Nanobody variants against a bacterial thiamine-binding protein domain-containing protein

The target is a bacterial thiamine-binding protein domain-containing protein: MMVVAEISAFPIGEGESLSEPVAEVVKIIKESGLNYQIGAMATTVEGEWDQIIELFTRCRNKLIESSNRVYMSLKTDERKTETHGIAHKIKAVEEKI

Starting nanobody, numbered sequentially along its chain: EVQLVESGGGVVQPGGSLRLSCAASGFTFGNYAMYWYRQAAGIERELIAYILALGGTYYVDSVKGRFTISRDNSENTMYLQMNSLRAEDTGLYYCARGRSGEGVSLEGPEDRYHWGQGTLVTVSS

Modelled complex:
């Protein structure tokens, strides 16, 4: 089942440079093996539910390495894929991996 | 360049065991979910298991309880321990890594993954 998620993550109370911690989070997303779309406020990602949750966890883990306070949000849009009764359409479900 | 090399395939009797390895290079192995697929003759590749970067695992019902996926990030290697093998487990076993793409919809399994060459597992009496 495909999940489309929006991840926003940044440290709070840091000095003038937020770009370095945010860049590390973006790198984690880019190297996740999932499709993504970087936006001005957040990054959109597609994947299975457990992949999305682990990715979100990895982003949090990175930020708490250098920050005492972190603000994060996760929004998800999950839909079930309707089958058309065709057995080989189960291959489309393989994409959830 | 991303490279995935499977090994450990062979011929085994029903009820036997095999351990497959996937040696990875060309990317930061510990950041990626890794996958095992298999392909029987005349059939499309099917997922059998995956392991997430932090170690969470998933198995399809047909192998659950018999197969164990694992990873060693220090060796850049993923494993598949296959126990209680059955004739229907015969096939070419591939390891795979997801392909990240910005703003791109995935179209099919071949486009969603980097694939290894496969290692053949034959279960026969």
């Amino acid at each position: 089942m495909m999940v489309v998620a929006e991840i926003s993550a940044f440290p709070i109370g840091e000095g003038e440079s937020l770009s370095e911690p945010v860049a590390e989070v973006v790198k984690i997303i880019k190297e996740s093996g999932l499709n993504y779309q970087i936006g001005a406020m957040a990054t959109t990602v597609e994947g299975e539910w457990d992949q999305i949750i682990e990715l979100f966890t990895r982003c949090r883990n990175k930020l708490i390495e250098s920050s005492n306070r972190v603000y994060m949000s996760l929004k998800t849009d999950e839909r079930k894929t309707e089958t058309h009764g065709i057995a080989h359409k189960i291959k489309a479900v393989e994409e959830k991996i | 360049e991303v490279q995935l090399v499977e090994s450990g395939g062979g011929v085994v009797q029903p009820g036997g065991s095999l351990r497959l390895s996937c040696a990875a290079s060309g990317f930061t192995f510990g950041n990626y979910a890794m996958y095992w697929y298999r392909q029987a003759a005349g059939i499309e590749r099917e997922l059998i298991a995956y392991i997430l970067a932090l170690g969470g695992t998933y198995y399809v019902d047909s192998v659950k309880g018999r197969f164990t996926i694992s990873r060693d990030n220090s060796e850049n290697t993923m494993y598949l321990q296959m126990n209680s093998l059955r004739a229907e487990d015969t096939g070419l076993y591939y390891c795979a890594r997801g392909r990240s793409g910005e703003g791109v919809s995935l179209e099919g399994p071949e486009d969603r993954y980097h694939w290894g060459q496969g290692t053949l597992v034959t279960v026969s009496s």

All structures and outcomes here are computed predictions, and none has been checked by experiment.

1. Q: What does S100Q + G101I do to the starting nanobody, the first baseline? A: The mutant is predicted to bind far more weakly. In the baseline's CDR3 loop, S100 hydrogen-bonds to the backbone of target K30, G33 and L34, while G101 pairs backbone to backbone with target Y36. The mutant cannot be placed reliably. A branched isoleucine may obstruct that close pairing, but neither swap is tested alone.

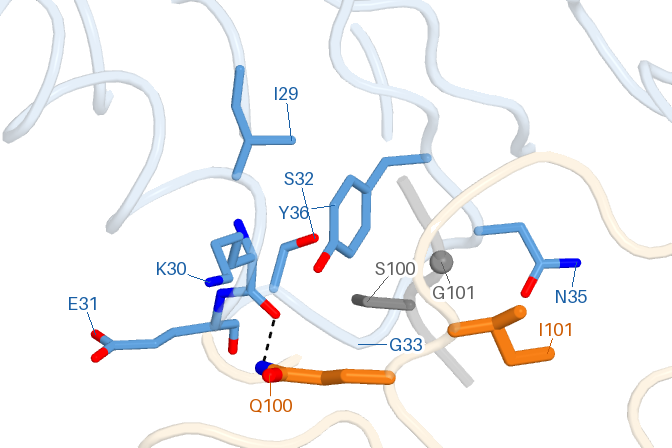
S100Q + G101I near target K30, G33 and Y36, with old side chains gray, new ones orange and target residues blue. These views use one predicted model apiece and draw its polar contacts as dashes; the description keeps to bonds found in a majority of the models.

2. Q: How does Y35N + G101Q compare with the baseline? A: It is far inferior by the score, with no dependable binding geometry. Y35 in CDR1 hydrogen-bonds to target Q51, which the shorter asparagine might not reach. Glutamine also adds a side chain where G101 approaches the target backbone.

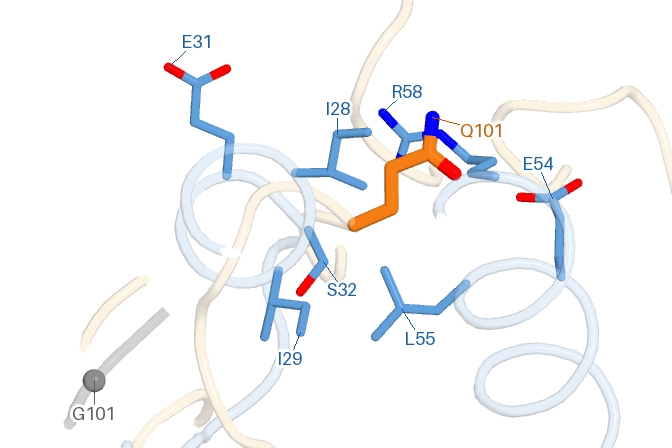
G101Q overlaid on the baseline pose, near target I28, I29, E31 and S32.

3. Q: What follows from N31K + E102N + G108S? A: These swaps are predicted to impair binding severely. Baseline N31 hydrogen-bonds to target E31 and R58, E102 lies along target Y36, Q37 and I38, and G108 has no lasting contact. The mutant's position is uncertain. Lysine could be repelled by target R58, and asparagine may cover less of the target strand.

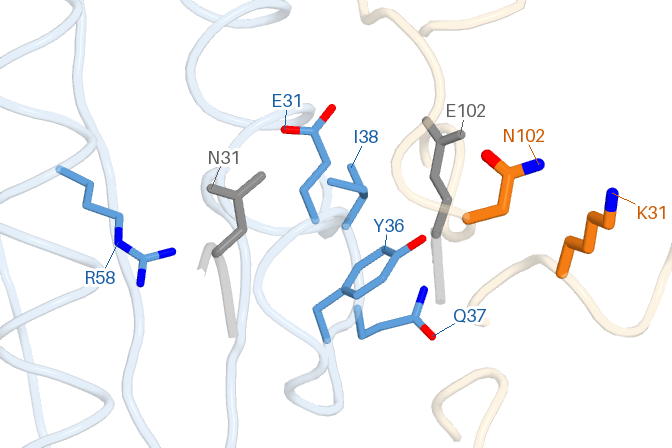
N31K + E102N with target E31, Y36, Q37, I38 and R58.

4. Q: What is the effect of two histidines, Y35H + L54H? A: The pair is predicted to be highly damaging. L54 in CDR2 rests against the target helix at E54, T57 and R58, and Y35 bonds to target Q51. Histidine may reproduce neither leucine's nonpolar packing nor tyrosine's reach, though no trustworthy pose is available to check this.

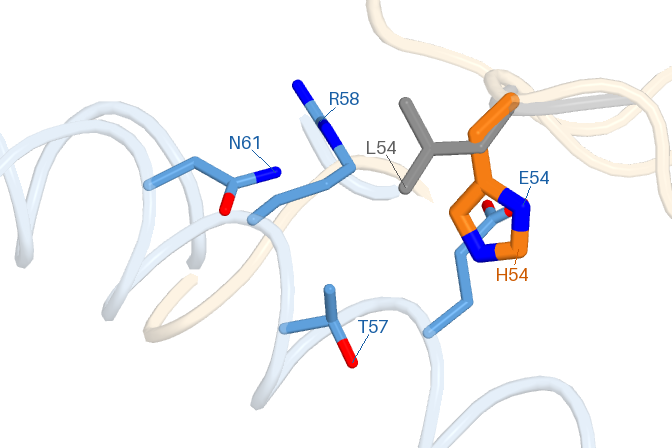
L54H superimposed on the baseline pose, beside target E54, T57, R58 and N61.

5. Q: How does Y58T + G108S fare? A: It is predicted to bind more tightly and becomes the baseline. Y58 in CDR2 has no steady partner, whereas T58 hydrogen-bonds to target D50. Binder position 108 stays out of contact, and N31 stops packing against target R58. A short hydroxyl side chain suits an exposed carboxylate, so the new bond is a plausible cause, although the swaps are not separated.

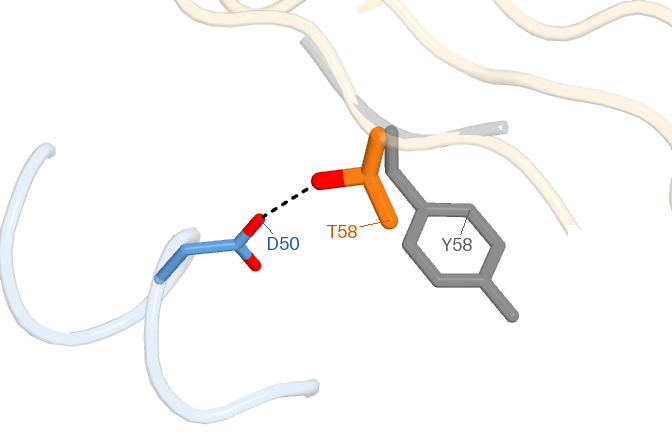
Y58T beside target D50.

6. Q: What happens with G101N + E102R? A: Binding is predicted to be much weaker, and the model finds no reliable placement. Both original residues hydrogen-bond to the target strand's backbone, G101 at Y36 and E102 at I38. Asparagine may crowd this stretch, while arginine replaces a hydrogen-bond acceptor with a longer, positive donor.

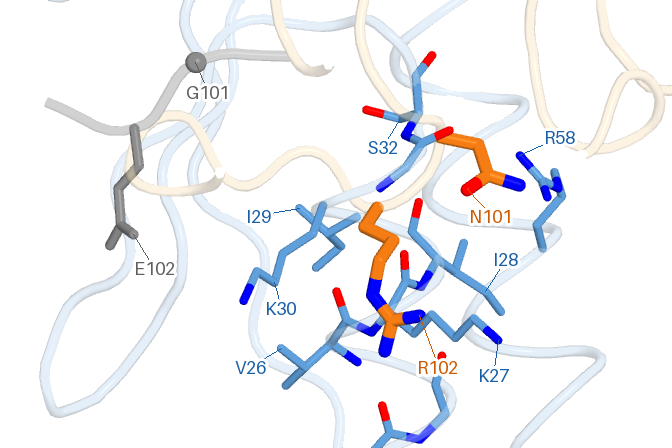
G101N + E102R overlaid on the baseline pose, near target K27, I28, K30 and E31.

7. Q: Where does R99N + L106I rank? A: By the score it is greatly inferior, and its pose is unresolved. In the baseline's CDR3, R99 only grazes target G33 and L106 leans on target N35. These modest contacts do not explain so large a loss.

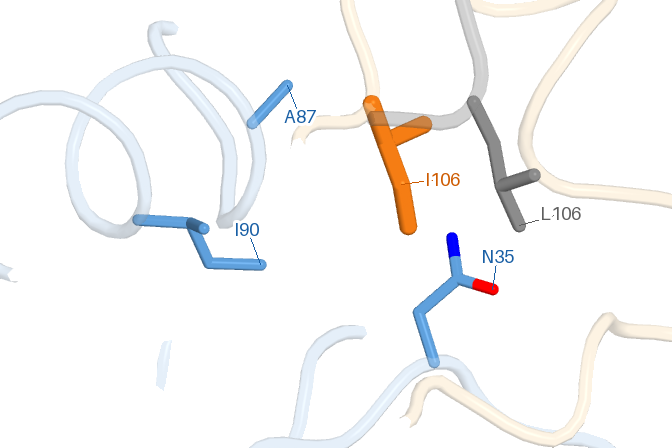
L106I with target N35, A87 and I90.

8. Q: What does Y50K + E102F do? A: The combination is predicted to be very harmful, leaving no convincing pose. Y50 in CDR2 lies against target E48, D50 and Q51 and hydrogen-bonds to D50. Lysine complements the acidic charge but lacks the ring's packing surface. Phenylalanine's side chain cannot replace the bond from E102 to the target I38 backbone.

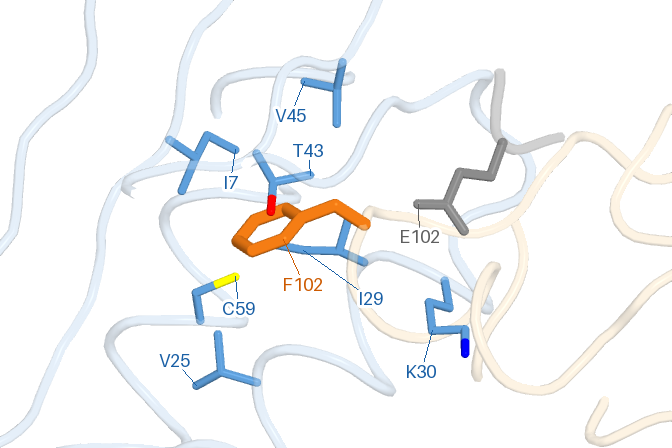
E102F placed on the baseline pose, among target V25, I29, K30 and V45.

9. Q: How does the nanobody respond to Y32K + L52Y? A: It is predicted to bind far more weakly. Y32 in CDR1 covers target E31, S32 and G33, while L52 in CDR2 fits against target D50, Q51 and E54. The new contacts are uncertain, but removing one ring may cost packing, and adding the other may crowd the helix.

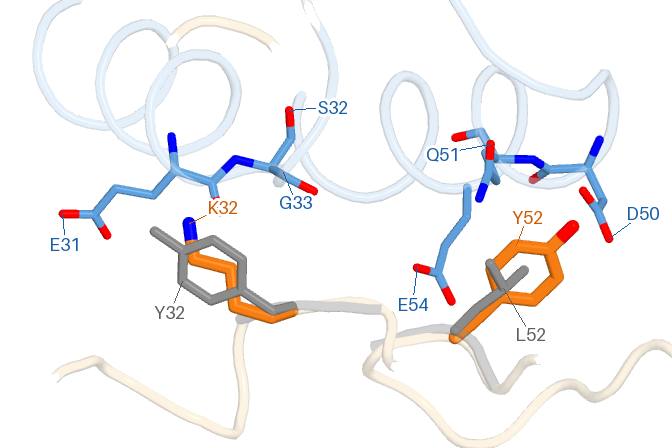
Y32K + L52Y overlaid on the baseline pose, with target E31, S32, G33, D50, Q51 and E54.

10. Q: What comes of L52R + E102Y? A: A large impairment of binding is predicted, with no settled pose. Although target D50 and E54 are acidic, arginine may fit poorly where L52 packs between them. Tyrosine also removes the E102 carboxylate beside target I38, so either swap could be responsible.

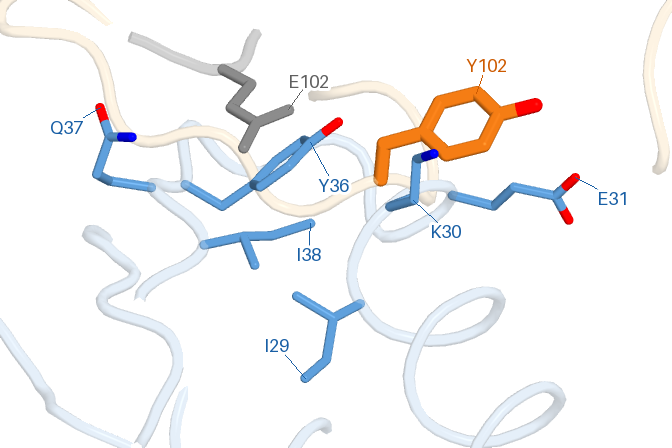
E102Y superimposed on the baseline pose, near target K30, Y36, Q37 and I38.

11. Q: What is the result of S100D + L106Y? A: This mutant is predicted to improve binding and is carried forward. S100 bonds to the backbone of target K30, G33 and L34, whereas D100 bonds to that of S32 and G33 and touches E31. Y106 gives up leucine's contact with target N35, but the binder's G103 backbone gains a bond to that residue. The loop may be settling differently, through either swap or both.

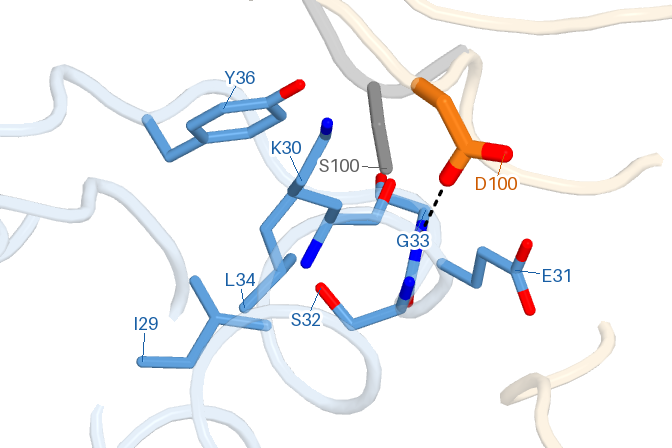
S100D with target K30, E31, S32, G33 and L34.

12. Q: How does D100G + P109L + D111E compare? A: It is superior by the score and becomes the baseline. G100 trades aspartate's contacts for a backbone-to-backbone bond with target G33, while binder positions 109 and 111 have no steady contact before or after. G101 gains a backbone bond to target L34, and N31 a hydrogen bond to target E31. G103 and V104 lose their backbone bonds to target N35, though V104 now packs against it. Glycine may let the loop follow the target backbone more closely, but its contribution is not isolated.

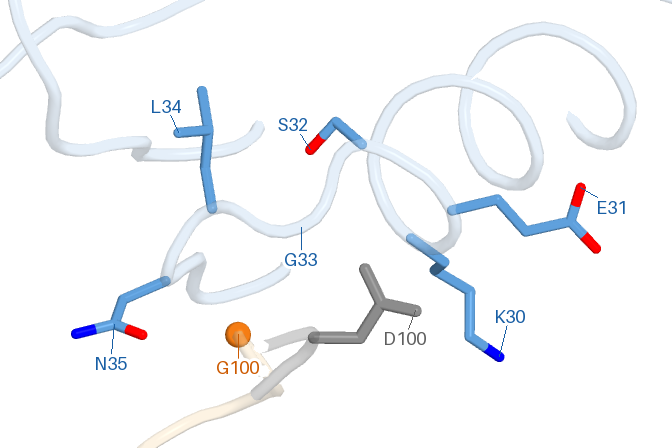
D100G beside the target stretch from K30 to N35.

13. Q: What do two aromatic swaps, L52F + G103Y, bring? A: They are predicted to be severely damaging, and the mutant has no dependable placement. Baseline L52 sits against target D50, Q51 and E54, and G103 pairs with the target Y36 backbone. Phenylalanine keeps leucine's nonpolar character, so the difficulty may be size or shape at either site.

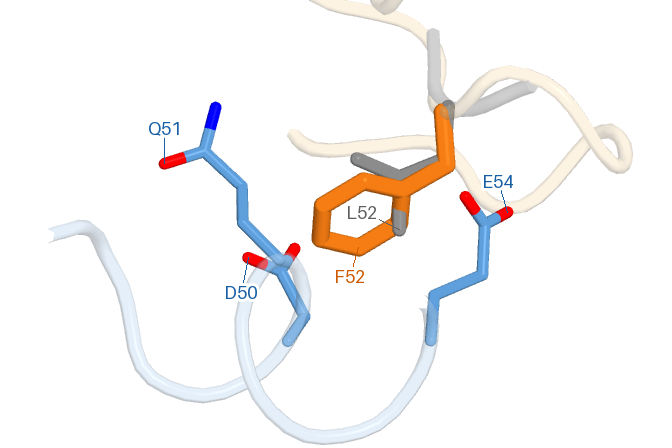
L52F placed on the baseline pose, with target D50, Q51 and E54.

14. Q: What happens with N31E + T58H? A: The mutant is predicted to bind more weakly. Binder position 31 keeps its backbone bond to target R58 but loses its side-chain hydrogen bonds and brings a negative charge close to the target's own E31. Binder H58 only brushes target D50, where threonine makes a hydrogen bond. Repulsion and lost bonds probably both contribute.

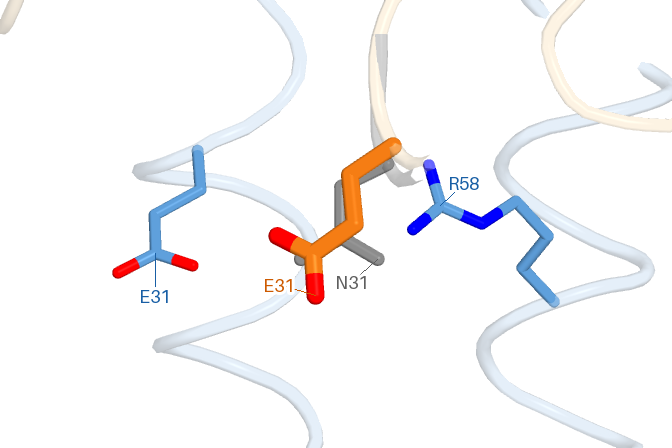
The binder's N31E with target E31 and R58.

15. Q: How does Y50E + T58N fare? A: These swaps are predicted to be harmful. Binder Y50 and T58 both hydrogen-bond to target D50, whereas the new E50 bonds to target Q51 and N58 scarcely reaches D50. L52 also loses its packing against target Q51. The new bond apparently fails to make up for these losses.

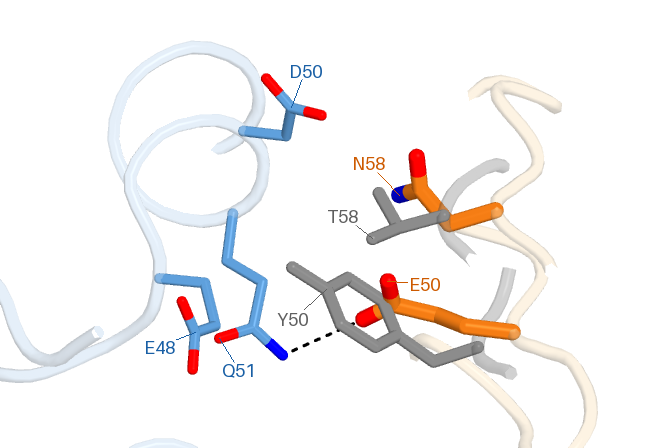
Y50E + T58N near target E48, D50 and Q51.

16. Q: What is the effect of A53S + G103R + V104Q? A: The mutant is inferior by the score. Like alanine, S53 bonds through its backbone to target E54 and rests on target R58. R103 keeps the backbone pairing with target Y36 and adds contact with Q37. Q104 exchanges packing on target N35 for a backbone bond, and N31 regains packing on target R58. These contacts offer no clear reason for the decline.

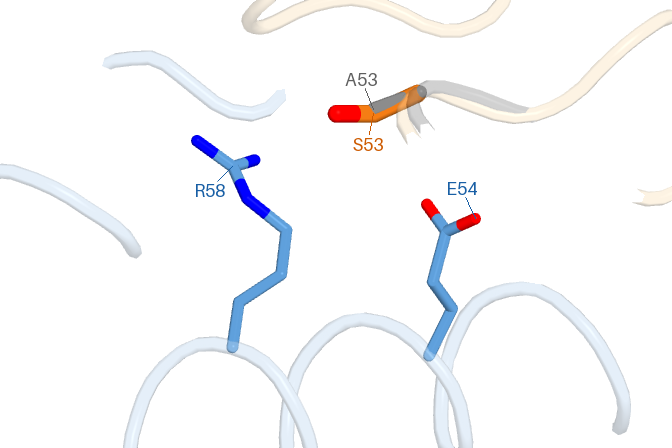
A53S beside target E54 and R58.

17. Q: What does Y35L + G101L do? A: It is predicted to impair binding greatly, and no reliable pose emerges. Leucine cannot supply the side-chain hydrogen bond from Y35 to target Q51. At binder position 101, its bulk may disrupt the backbone pairing with target L34 and Y36.

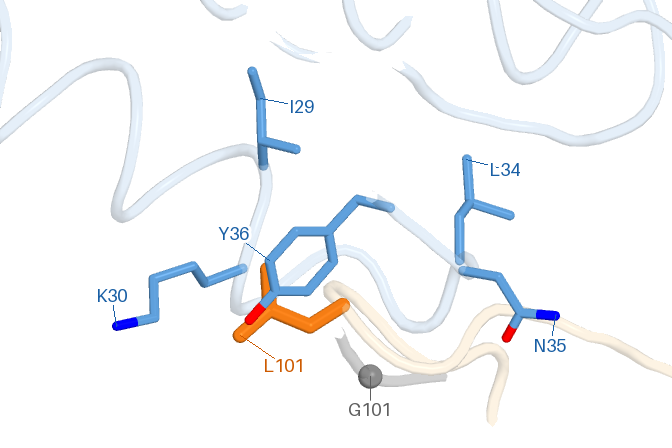
G101L overlaid on the baseline pose, near target I29, K30, L34 and Y36.

The best design overall is mutant 12, which differs from the start by Y58T + S100G + L106Y + G108S + P109L + D111E. It is predicted to bind far more tightly than the start, and its interface is modelled with moderate confidence.

Final sequence: EVQLVESGGGVVQPGGSLRLSCAASGFTFGNYAMYWYRQAAGIERELIAYILALGGTTYVDSVKGRFTISRDNSENTMYLQMNSLRAEDTGLYYCARGRGGEGVSYESLEERYHWGQGTLVTVSS

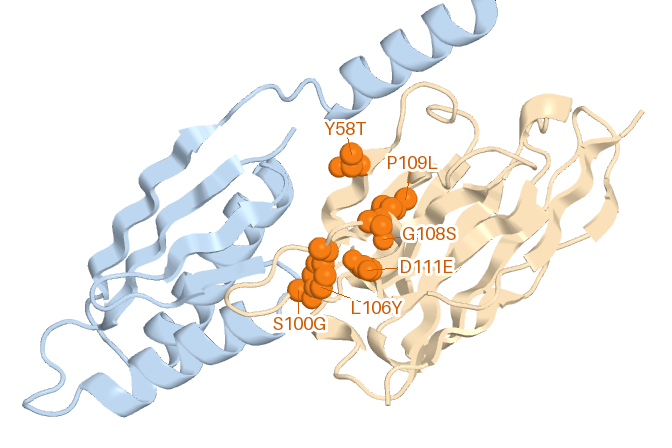
The final complex, with the target pale blue, the binder pale orange and side chains that differ from the start as orange spheres.

The predictions favor a CDR3 that lays its backbone along target residues G33 to I38. That means glycine at binder positions 100, 101 and 103, with E102 reaching target Q37 and I38, and V104 and Y106 resting on target N35. Every mutant that replaces G101 or E102 ranks far lower, although each also carries another swap.

On the target's helical surface, the predictions favor the hydroxyl groups of binder Y50 and T58 at target D50, and that of Y35 at target Q51. Aliphatic L52, A53 and L54 provide packing around target E54 and R58. Neutral N31 bridges the oppositely charged target E31 and R58, and the Y32 ring covers target E31 to G33.

As far as combined swaps can show, the things to avoid are a side chain at binder position 101, loss of E102 or Y35, aromatic or long charged residues at position 52, and acidic residues at positions 31 and 50, where they face target carboxylates.